# Designing a Minibinder for a Clostridial PilZ Domain Protein

The target is a PilZ domain-containing protein from Clostridia, possibly represented here by just one domain.

Target sequence: MFFNSKKTKAKKENEARLKRINNFEVRYVTTRDPNQYGESIIGKGCVINILNNQFIIQSDSNVIFTHSIESLQCSELMSQNGIILSYTDDKTGEYVEVIAYYKYHRK

Starting binder sequence: NIIEAMFDFKSASEKERFISSLRENGVPFEILKEYKVRVILSFEGKGAFEKAKDIMYKLFPGREDKLALINSQ

The predicted pose of the binder on its target:
């Protein structure tokens, strides 16, 4: 049981980045298609919450995005005004990606 | 160390122009995955990545939200 791997370190760093944006307000949630330029808005006026190991983005009564923080990948935009959230569905192999743009990100 | 980054473009032509500019400027990289308007590149070292970032911003100003770090080791 000595599993001190690069995967474990990356997983912990990823979880830390996700926890850092807990309770952030999100102006837009979008999707991008890497084979066609453009962004589609799938949510406006959302909030990020981490509850019971789930990363949740919701607008009032609507859950826009949810996934376990343990297997959720994240990459911050170089603009520093948002974050890309992605995962591959273990059963279907489907790649899912959303971009959350913060309402305010100054720290 | 290895840096992996995602670059999004408005067209396949812009993507090819960016890749050509990296080669013209001697920036070492590997293509990890290529789509019509996205490329995921791998760089050995922060210096190579910074050069690629500068080229991207020079060619396509104001597109900082079209570039993201995926992995940096």

All structures and effects on binding are computational predictions, not measurements.

## Tyr35Phe, Glu64Ala and Asp65Gln

A mutant with the binder loop replacements Tyr35Phe, Glu64Ala and Asp65Gln ranks far lower than the starting design. Originally, Tyr35 rests against target Pro34 and Asn35, while Glu64 and Asp65 form backbone hydrogen bonds with target Ser79 and Arg32, respectively. Without the hydroxyl and the negative charges, the binder cannot be placed reliably, and no single replacement can be blamed. The starting design remains the current lead.

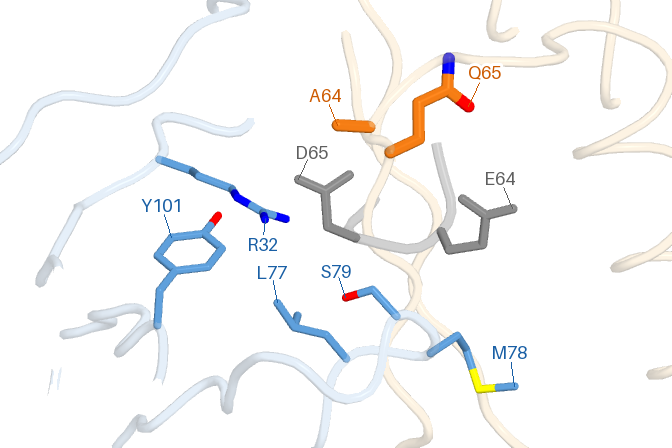
Asp65Gln and Glu64Ala are overlaid on the earlier pose, with old side chains gray, new ones orange, and target Arg32, Leu77, Met78, Ser79 and Tyr101 blue. Dashes in these pictures mark polar contacts in a single prediction; some don't hold up in repeat predictions, and the text doesn't count them.

## Asp65Phe

The single replacement Asp65Phe is predicted to bind much more weakly than the current lead. Binder Asp65 lies near target Glu39, so removing its charge could relieve repulsion, yet the mutant has no dependable binding geometry. This polar site may not accommodate a bulky aromatic ring. Aspartate stays.

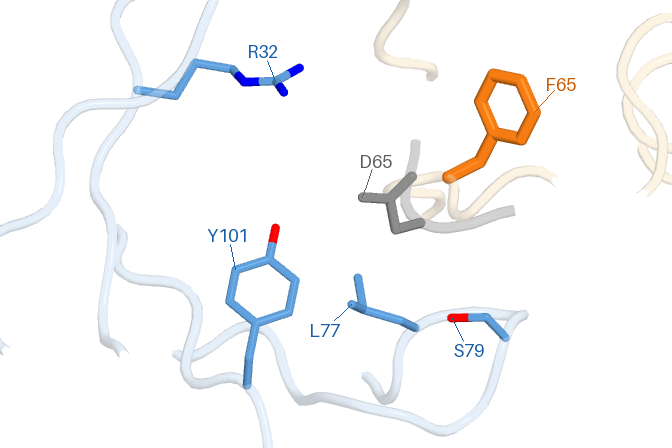
Asp65Phe is shown with target Arg32, Leu77, Ser79 and Tyr101.

## Lys10Arg

With Lys10Arg in a binder loop, the mutant ranks higher and becomes the current lead. Both lysine and arginine lie against target Tyr37, so the partner and the charge are unchanged. Arginine's flat guanidinium group plausibly offers the aromatic ring a better surface.

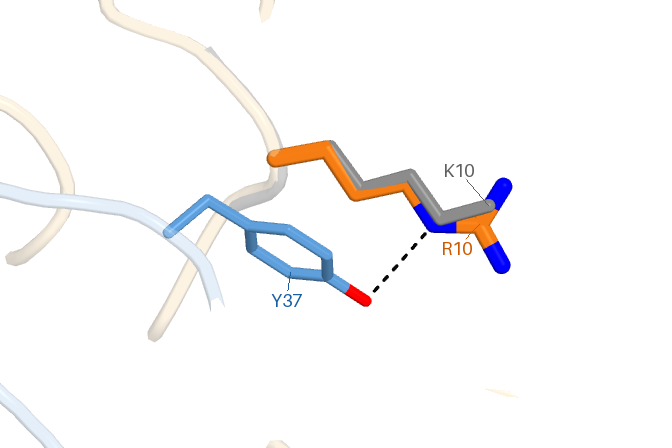
Lys10Arg appears beside target Tyr37.

## Arg38Asn, Glu64Asp and Lys66Glu

Combining Arg38Asn, Glu64Asp and Lys66Glu is expected to give a far weaker binder. In the current lead, Arg38 on the third strand forms a salt bridge with target Glu97, and loop residue Lys66 forms another with target Glu39. Neither new residue can preserve its bridge, and the side chain beside target Ser79 is shortened as well. The modelled complex is too uncertain to separate these effects, and the mutant is dropped.

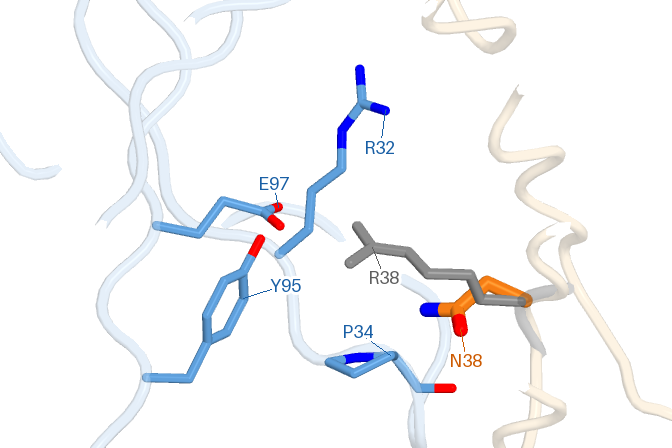
Arg38Asn is overlaid on the earlier pose near target Arg32, Pro34, Tyr95 and Glu97.

## Phe9Gly

Phe9Gly ranks far worse and is not kept. This binder loop residue only grazes target Tyr37, so direct contact does not explain why the mutant has no reliable placement. Exchanging a large ring for flexible glycine may undermine the binder's own structure.

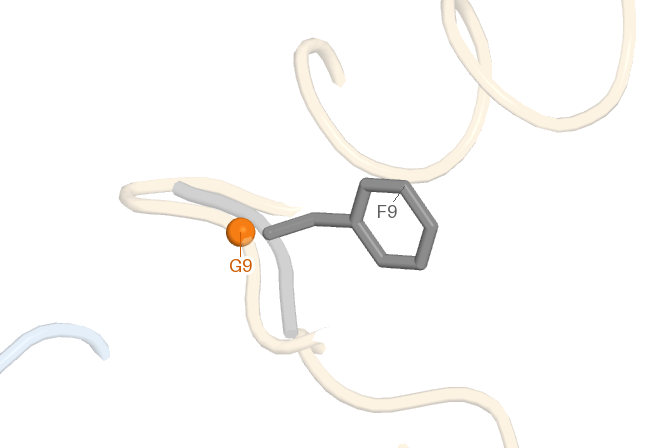
Phe9Gly is shown with no target residue close enough to draw.

## Lys66His

The Lys66His mutant is predicted to bind more tightly and becomes the current lead. Lysine pairs with target Glu39 but also brings positive charge close to target Arg32. Histidine, usually neutral, gives up the salt bridge and merely brushes Arg32.

Nearby, binder Asp65 loses its unfavorable proximity to target Glu39, meets target Leu77 and hydrogen-bonds to target Ser79. Binder Met6 also gains contact with target Ile84. Reduced repulsion and a better seated loop may outweigh the lost bridge.

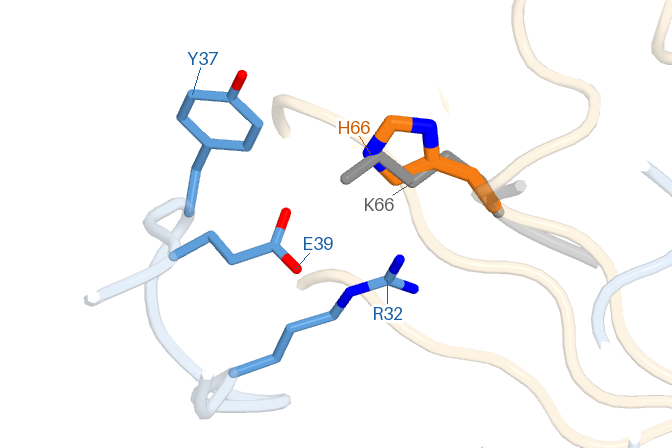
Lys66His is drawn with target Arg32, Tyr37 and Glu39.

## Met6Ile, Tyr57Phe and Gln73Asn

Together, Met6Ile, Tyr57Phe and Gln73Asn rank far higher, and all three enter the current lead. Their own contacts are faint. On the first strand, Ile6 trades methionine's packing against target Ile84 for light contact with it and Ser75. On the second helix, Phe57 skims target Met78 as tyrosine does. The binder's terminal residue 73 loses a hydrogen bond to target Glu13.

The gains lie elsewhere: binder Glu64 and Asn71 add backbone hydrogen bonds with target Met78 and Cys74, respectively, and binder Ala68 meets target Ser75. Binder Phe49 loses its packing against Met78, and binder Leu69 its bond to Ser75. A better fit along the target strand is plausible, but cannot be credited to any one replacement.

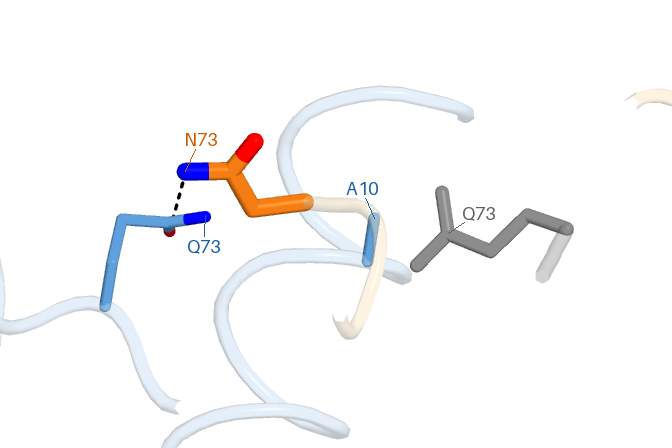
Binder Gln73Asn is shown near target Ala10 and Gln73, with the old binder overlaid on the new pose.

## Arg10Val, Arg38Trp and Asn73Ile

Much weaker binding is predicted for Arg10Val, Arg38Trp and Asn73Ile, which are discarded. In the current lead, Arg10 leans on target Tyr37, Arg38 pairs with target Glu97, and Asn73 makes only glancing contacts. Hydrophobic residues at these positions leave the complex ill defined. Loss of the salt bridge may contribute, as it may in the mutant containing Arg38Asn.

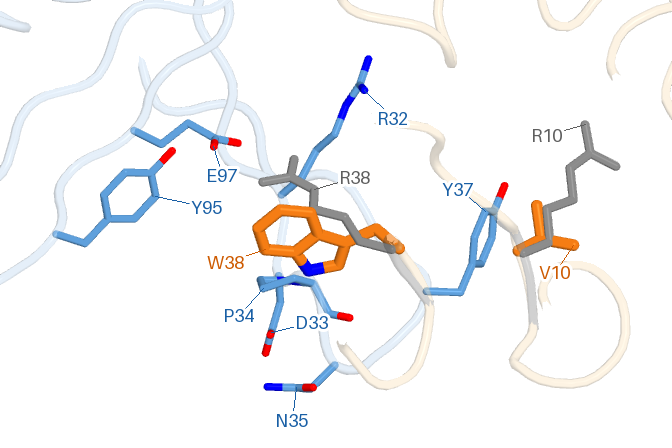
Arg38Trp and Arg10Val are overlaid on the earlier pose, with target residues including Arg32, Pro34, Tyr37 and Glu97.

## Val37Thr

Val37Thr leaves the ranking about the same, so valine stays. In this binder loop, valine nestles against target Pro34, Asn35 and Gln36. The similarly shaped threonine keeps the backbone bond with Pro34 and the packing against Gln36, and adds hydrogen bonds to the backbones of both. These gains may be offset by reduced packing and the loss of binder Lys36's backbone bond with Pro34.

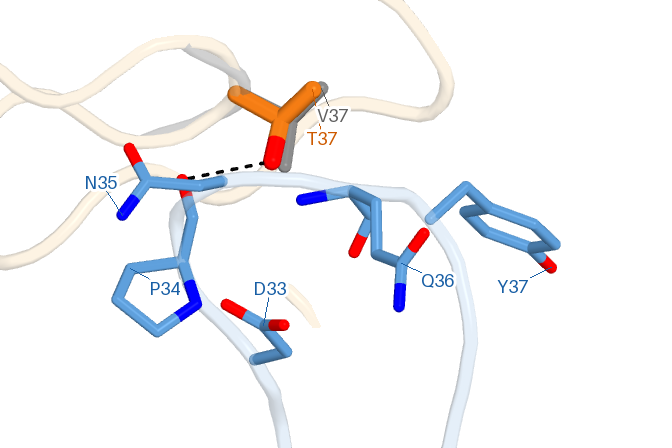
Val37Thr appears beside target residues Asp33 through Tyr37.

## Glu64Asn, Leu67Ile and Asn71Asp

The mutant carrying Glu64Asn, Leu67Ile and Asn71Asp ranks far lower and is set aside. Binder Ile67 preserves leucine's contacts with target Met78, but Asn64 loses its backbone bond to that residue. Binder Asp71 gains a salt bridge with target Arg17 while losing its packing and backbone bond with target Cys74. The new charge pair apparently cannot compensate for looser pairing along the strand.

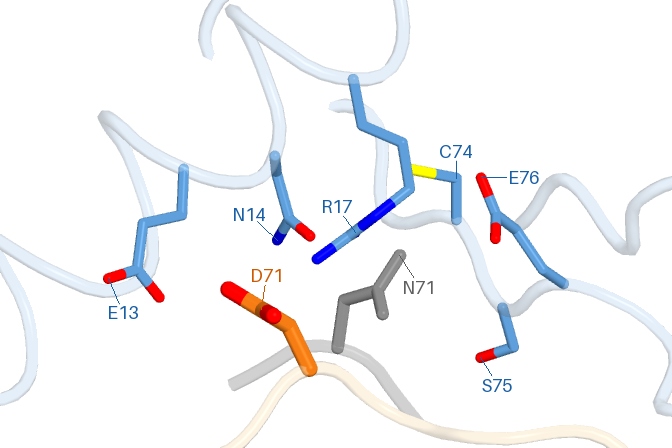
Asn71Asp is shown among target residues including Arg17, Cys74 and Glu76.

## Ile70Phe

Ile70Phe is expected to make a much weaker binder. On the binder's fourth strand, isoleucine only skims target Cys74 and Ser75. Phenylalanine makes fuller contact, with target Gln73 and Ser75, but neighboring binder Asn71 loses its backbone bond with Cys74. The larger ring may pry the strands apart, and isoleucine is retained.

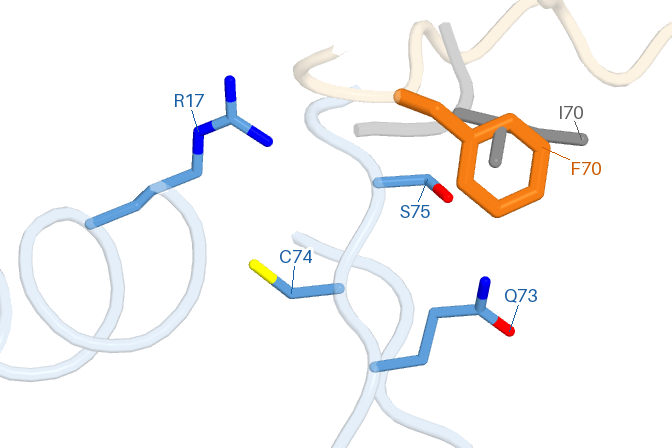
Ile70Phe is drawn with target Arg17, Gln73, Cys74 and Ser75.

## Arg10His

The Arg10His mutant ranks about level with the current lead, which keeps arginine. Histidine maintains the contact with target Tyr37 and adds a hydrogen bond to it. Considered alongside lysine, this suggests that a flat, polar group matters more here than a full positive charge.

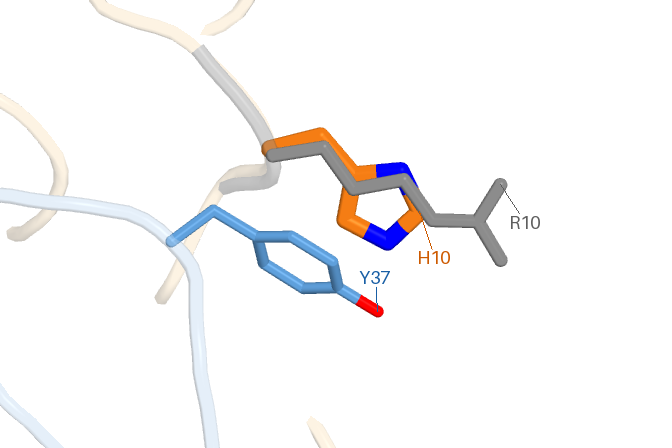
Arg10His is shown next to target Tyr37.

## Asn71Leu

Predicted binding is essentially unchanged by Asn71Leu, and asparagine stays. In the binder's terminal loop, leucine retains the contact with target Arg17 and the backbone bond with target Cys74. It also reaches target Glu76, while binder Lys36 loses its backbone bond with target Pro34. Position 71 appears to accept quite different side chains, provided the backbone pairing survives.

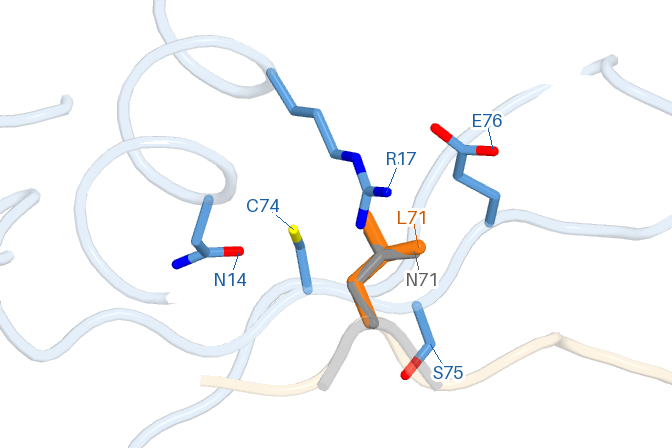
Asn71Leu appears with target Asn14, Arg17, Cys74, Ser75 and Glu76.

## Glu64Leu

On its own, Glu64Leu ranks far worse and is rejected. Leucine keeps the backbone bonds with target Met78 and Ser79 and adds packing against Met78, but binder Asp65 loses a hydrogen bond to target Asn81. These contacts hardly explain so large a drop. Glutamate may help position the loop, which would fit the poor ranks of the combined mutants with alanine, aspartate or asparagine here.

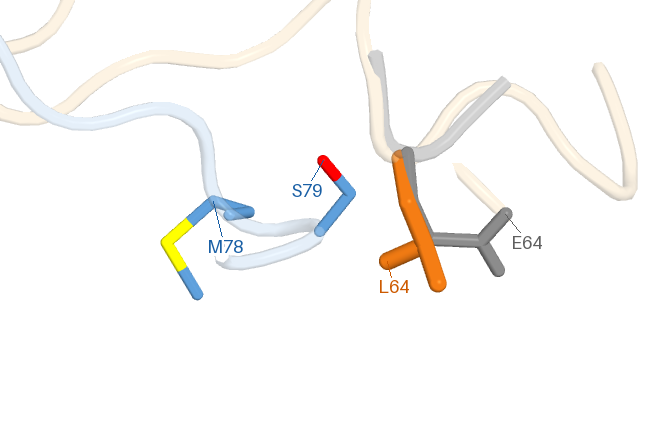
Glu64Leu is shown beside target Met78 and Ser79.

## Asp8Asn, Tyr35Leu and Lys53Arg

With Asp8Asn, Tyr35Leu and Lys53Arg, the binder is predicted to bind far more weakly, and the current lead stands. Asp8, on its first strand, forms a salt bridge with target Arg32 that neutral asparagine cannot reproduce. Leu35 removes the ring beside target Pro34 and Asn35, while helical Lys53 has little contact with target Met78 to lose. The first two replacements seem the likelier causes, but no trustworthy complex emerges to distinguish them.

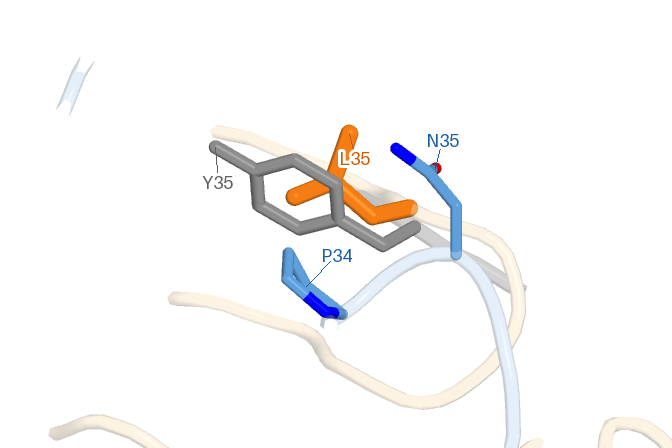
Tyr35Leu is drawn with target Pro34 and Asn35.

## Tyr35Phe, Ala68Leu and Leu69Tyr

The combination of Tyr35Phe, Ala68Leu and Leu69Tyr ranks much lower and is not carried forward. On the binder's fourth strand, Ala68 fits among target Ser75, Leu77 and Ile84, and Leu69 lies against target Met78. Larger side chains could crowd this surface, while Phe35 removes a hydroxyl in a separate patch. The mutant's placement is uncertain, so crowding remains a conjecture.

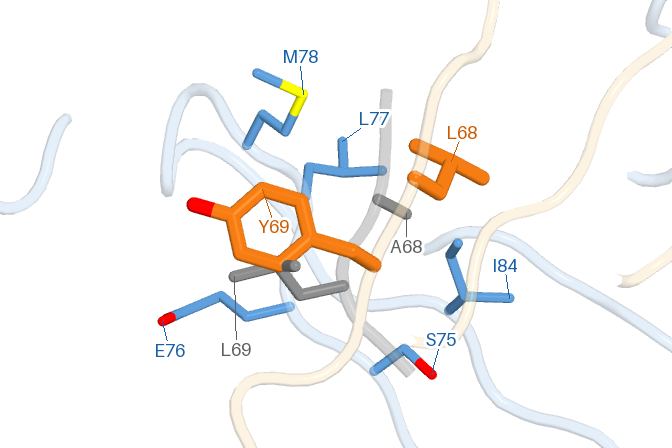
Ala68Leu and Leu69Tyr are shown with target Ser75 through Met78 and Ile84.

## Leu69Tyr

Leu69Tyr alone is also expected to be a far weaker binder, so leucine stays. Tyrosine retains the backbone bond with target Glu76 and the packing against target Met78, leaving the drop unexplained by contacts. Its rigid, polar ring may fit less well than leucine. This replacement could account for the preceding result without any harm from Ala68Leu.

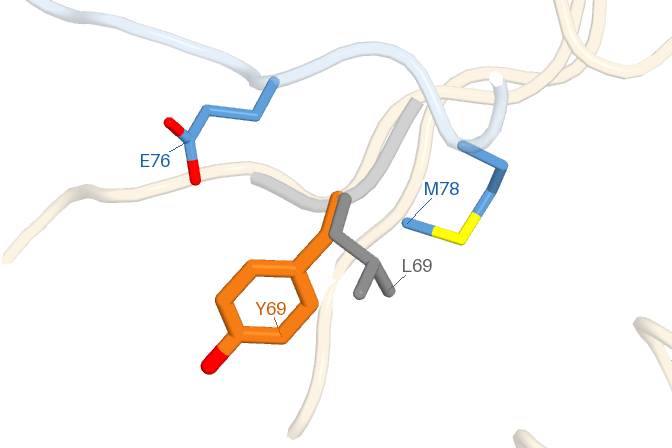
Leu69Tyr appears beside target Glu76 and Met78.

## Tyr35Gly

The Tyr35Gly mutant ranks lower and is not adopted. Without the ring, contact with target Pro34 and Asn35 becomes marginal. Binder Arg38 gains a backbone bond with Pro34, and binder Asn71 a hydrogen bond to target Arg17, but these apparently do not repay the lost packing and added flexibility.

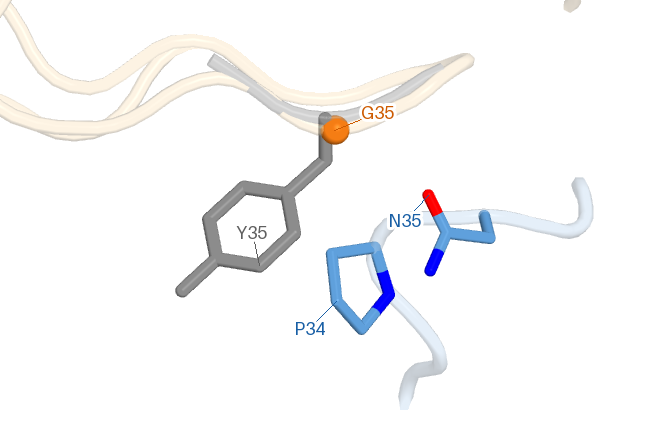
Tyr35Gly is shown near target Pro34 and Asn35.

## The final design

The best design carries Met6Ile, Lys10Arg, Tyr57Phe, Lys66His and Gln73Asn. It ranks far higher than the starting binder, and its interface is predicted with confidence.

Final binder sequence: NIIEAIFDFRSASEKERFISSLRENGVPFEILKEYKVRVILSFEGKGAFEKAKDIMFKLFPGREDHLALINSN

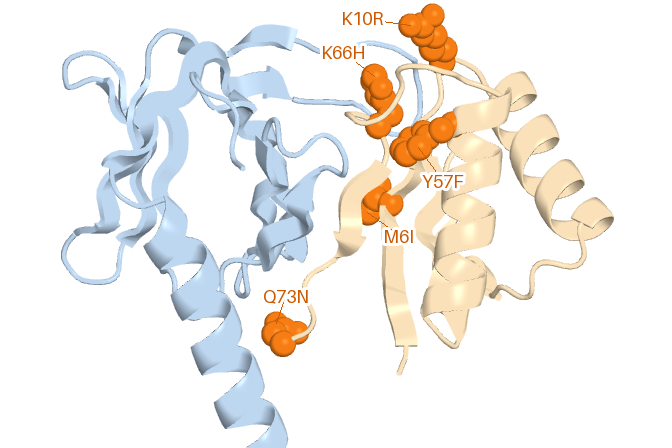
The whole final complex shows the target in pale blue, the binder in pale orange, and side chains that differ from the start as orange spheres.

## What this target wants from a binder

The predictions favor backbone pairing along target Cys74 to Ser79, supplied by binder Glu64, Leu67, Leu69 and Asn71. Aliphatic side chains accompany it, with the leucines against target Met78 and small Ala68 beside target Leu77 and Ile84. Position 71 accepts asparagine or leucine. The adjoining binder loop fares best with glutamate at 64, aspartate at 65 bonding to target Ser79 and Asn81, and histidine rather than lysine at 66.

At target Pro34 to Tyr37, the predictions favor tyrosine at binder position 35, valine or threonine at 37, and a flat, polar arginine or histidine at 10. Binder Asp8 and Arg38 form salt bridges with target Arg32 and Glu97, respectively, and appear worth preserving, although neither is replaced alone. Binder Ile6, Phe57 and Asn73 are supported only as a set.

The predictions disfavor glycine at binder positions 9 and 35, leucine at 64, and the aromatic rings tried at 65, 69 and 70. An added salt bridge or extra packing appears to be a poor trade when it costs backbone pairing with the target strand.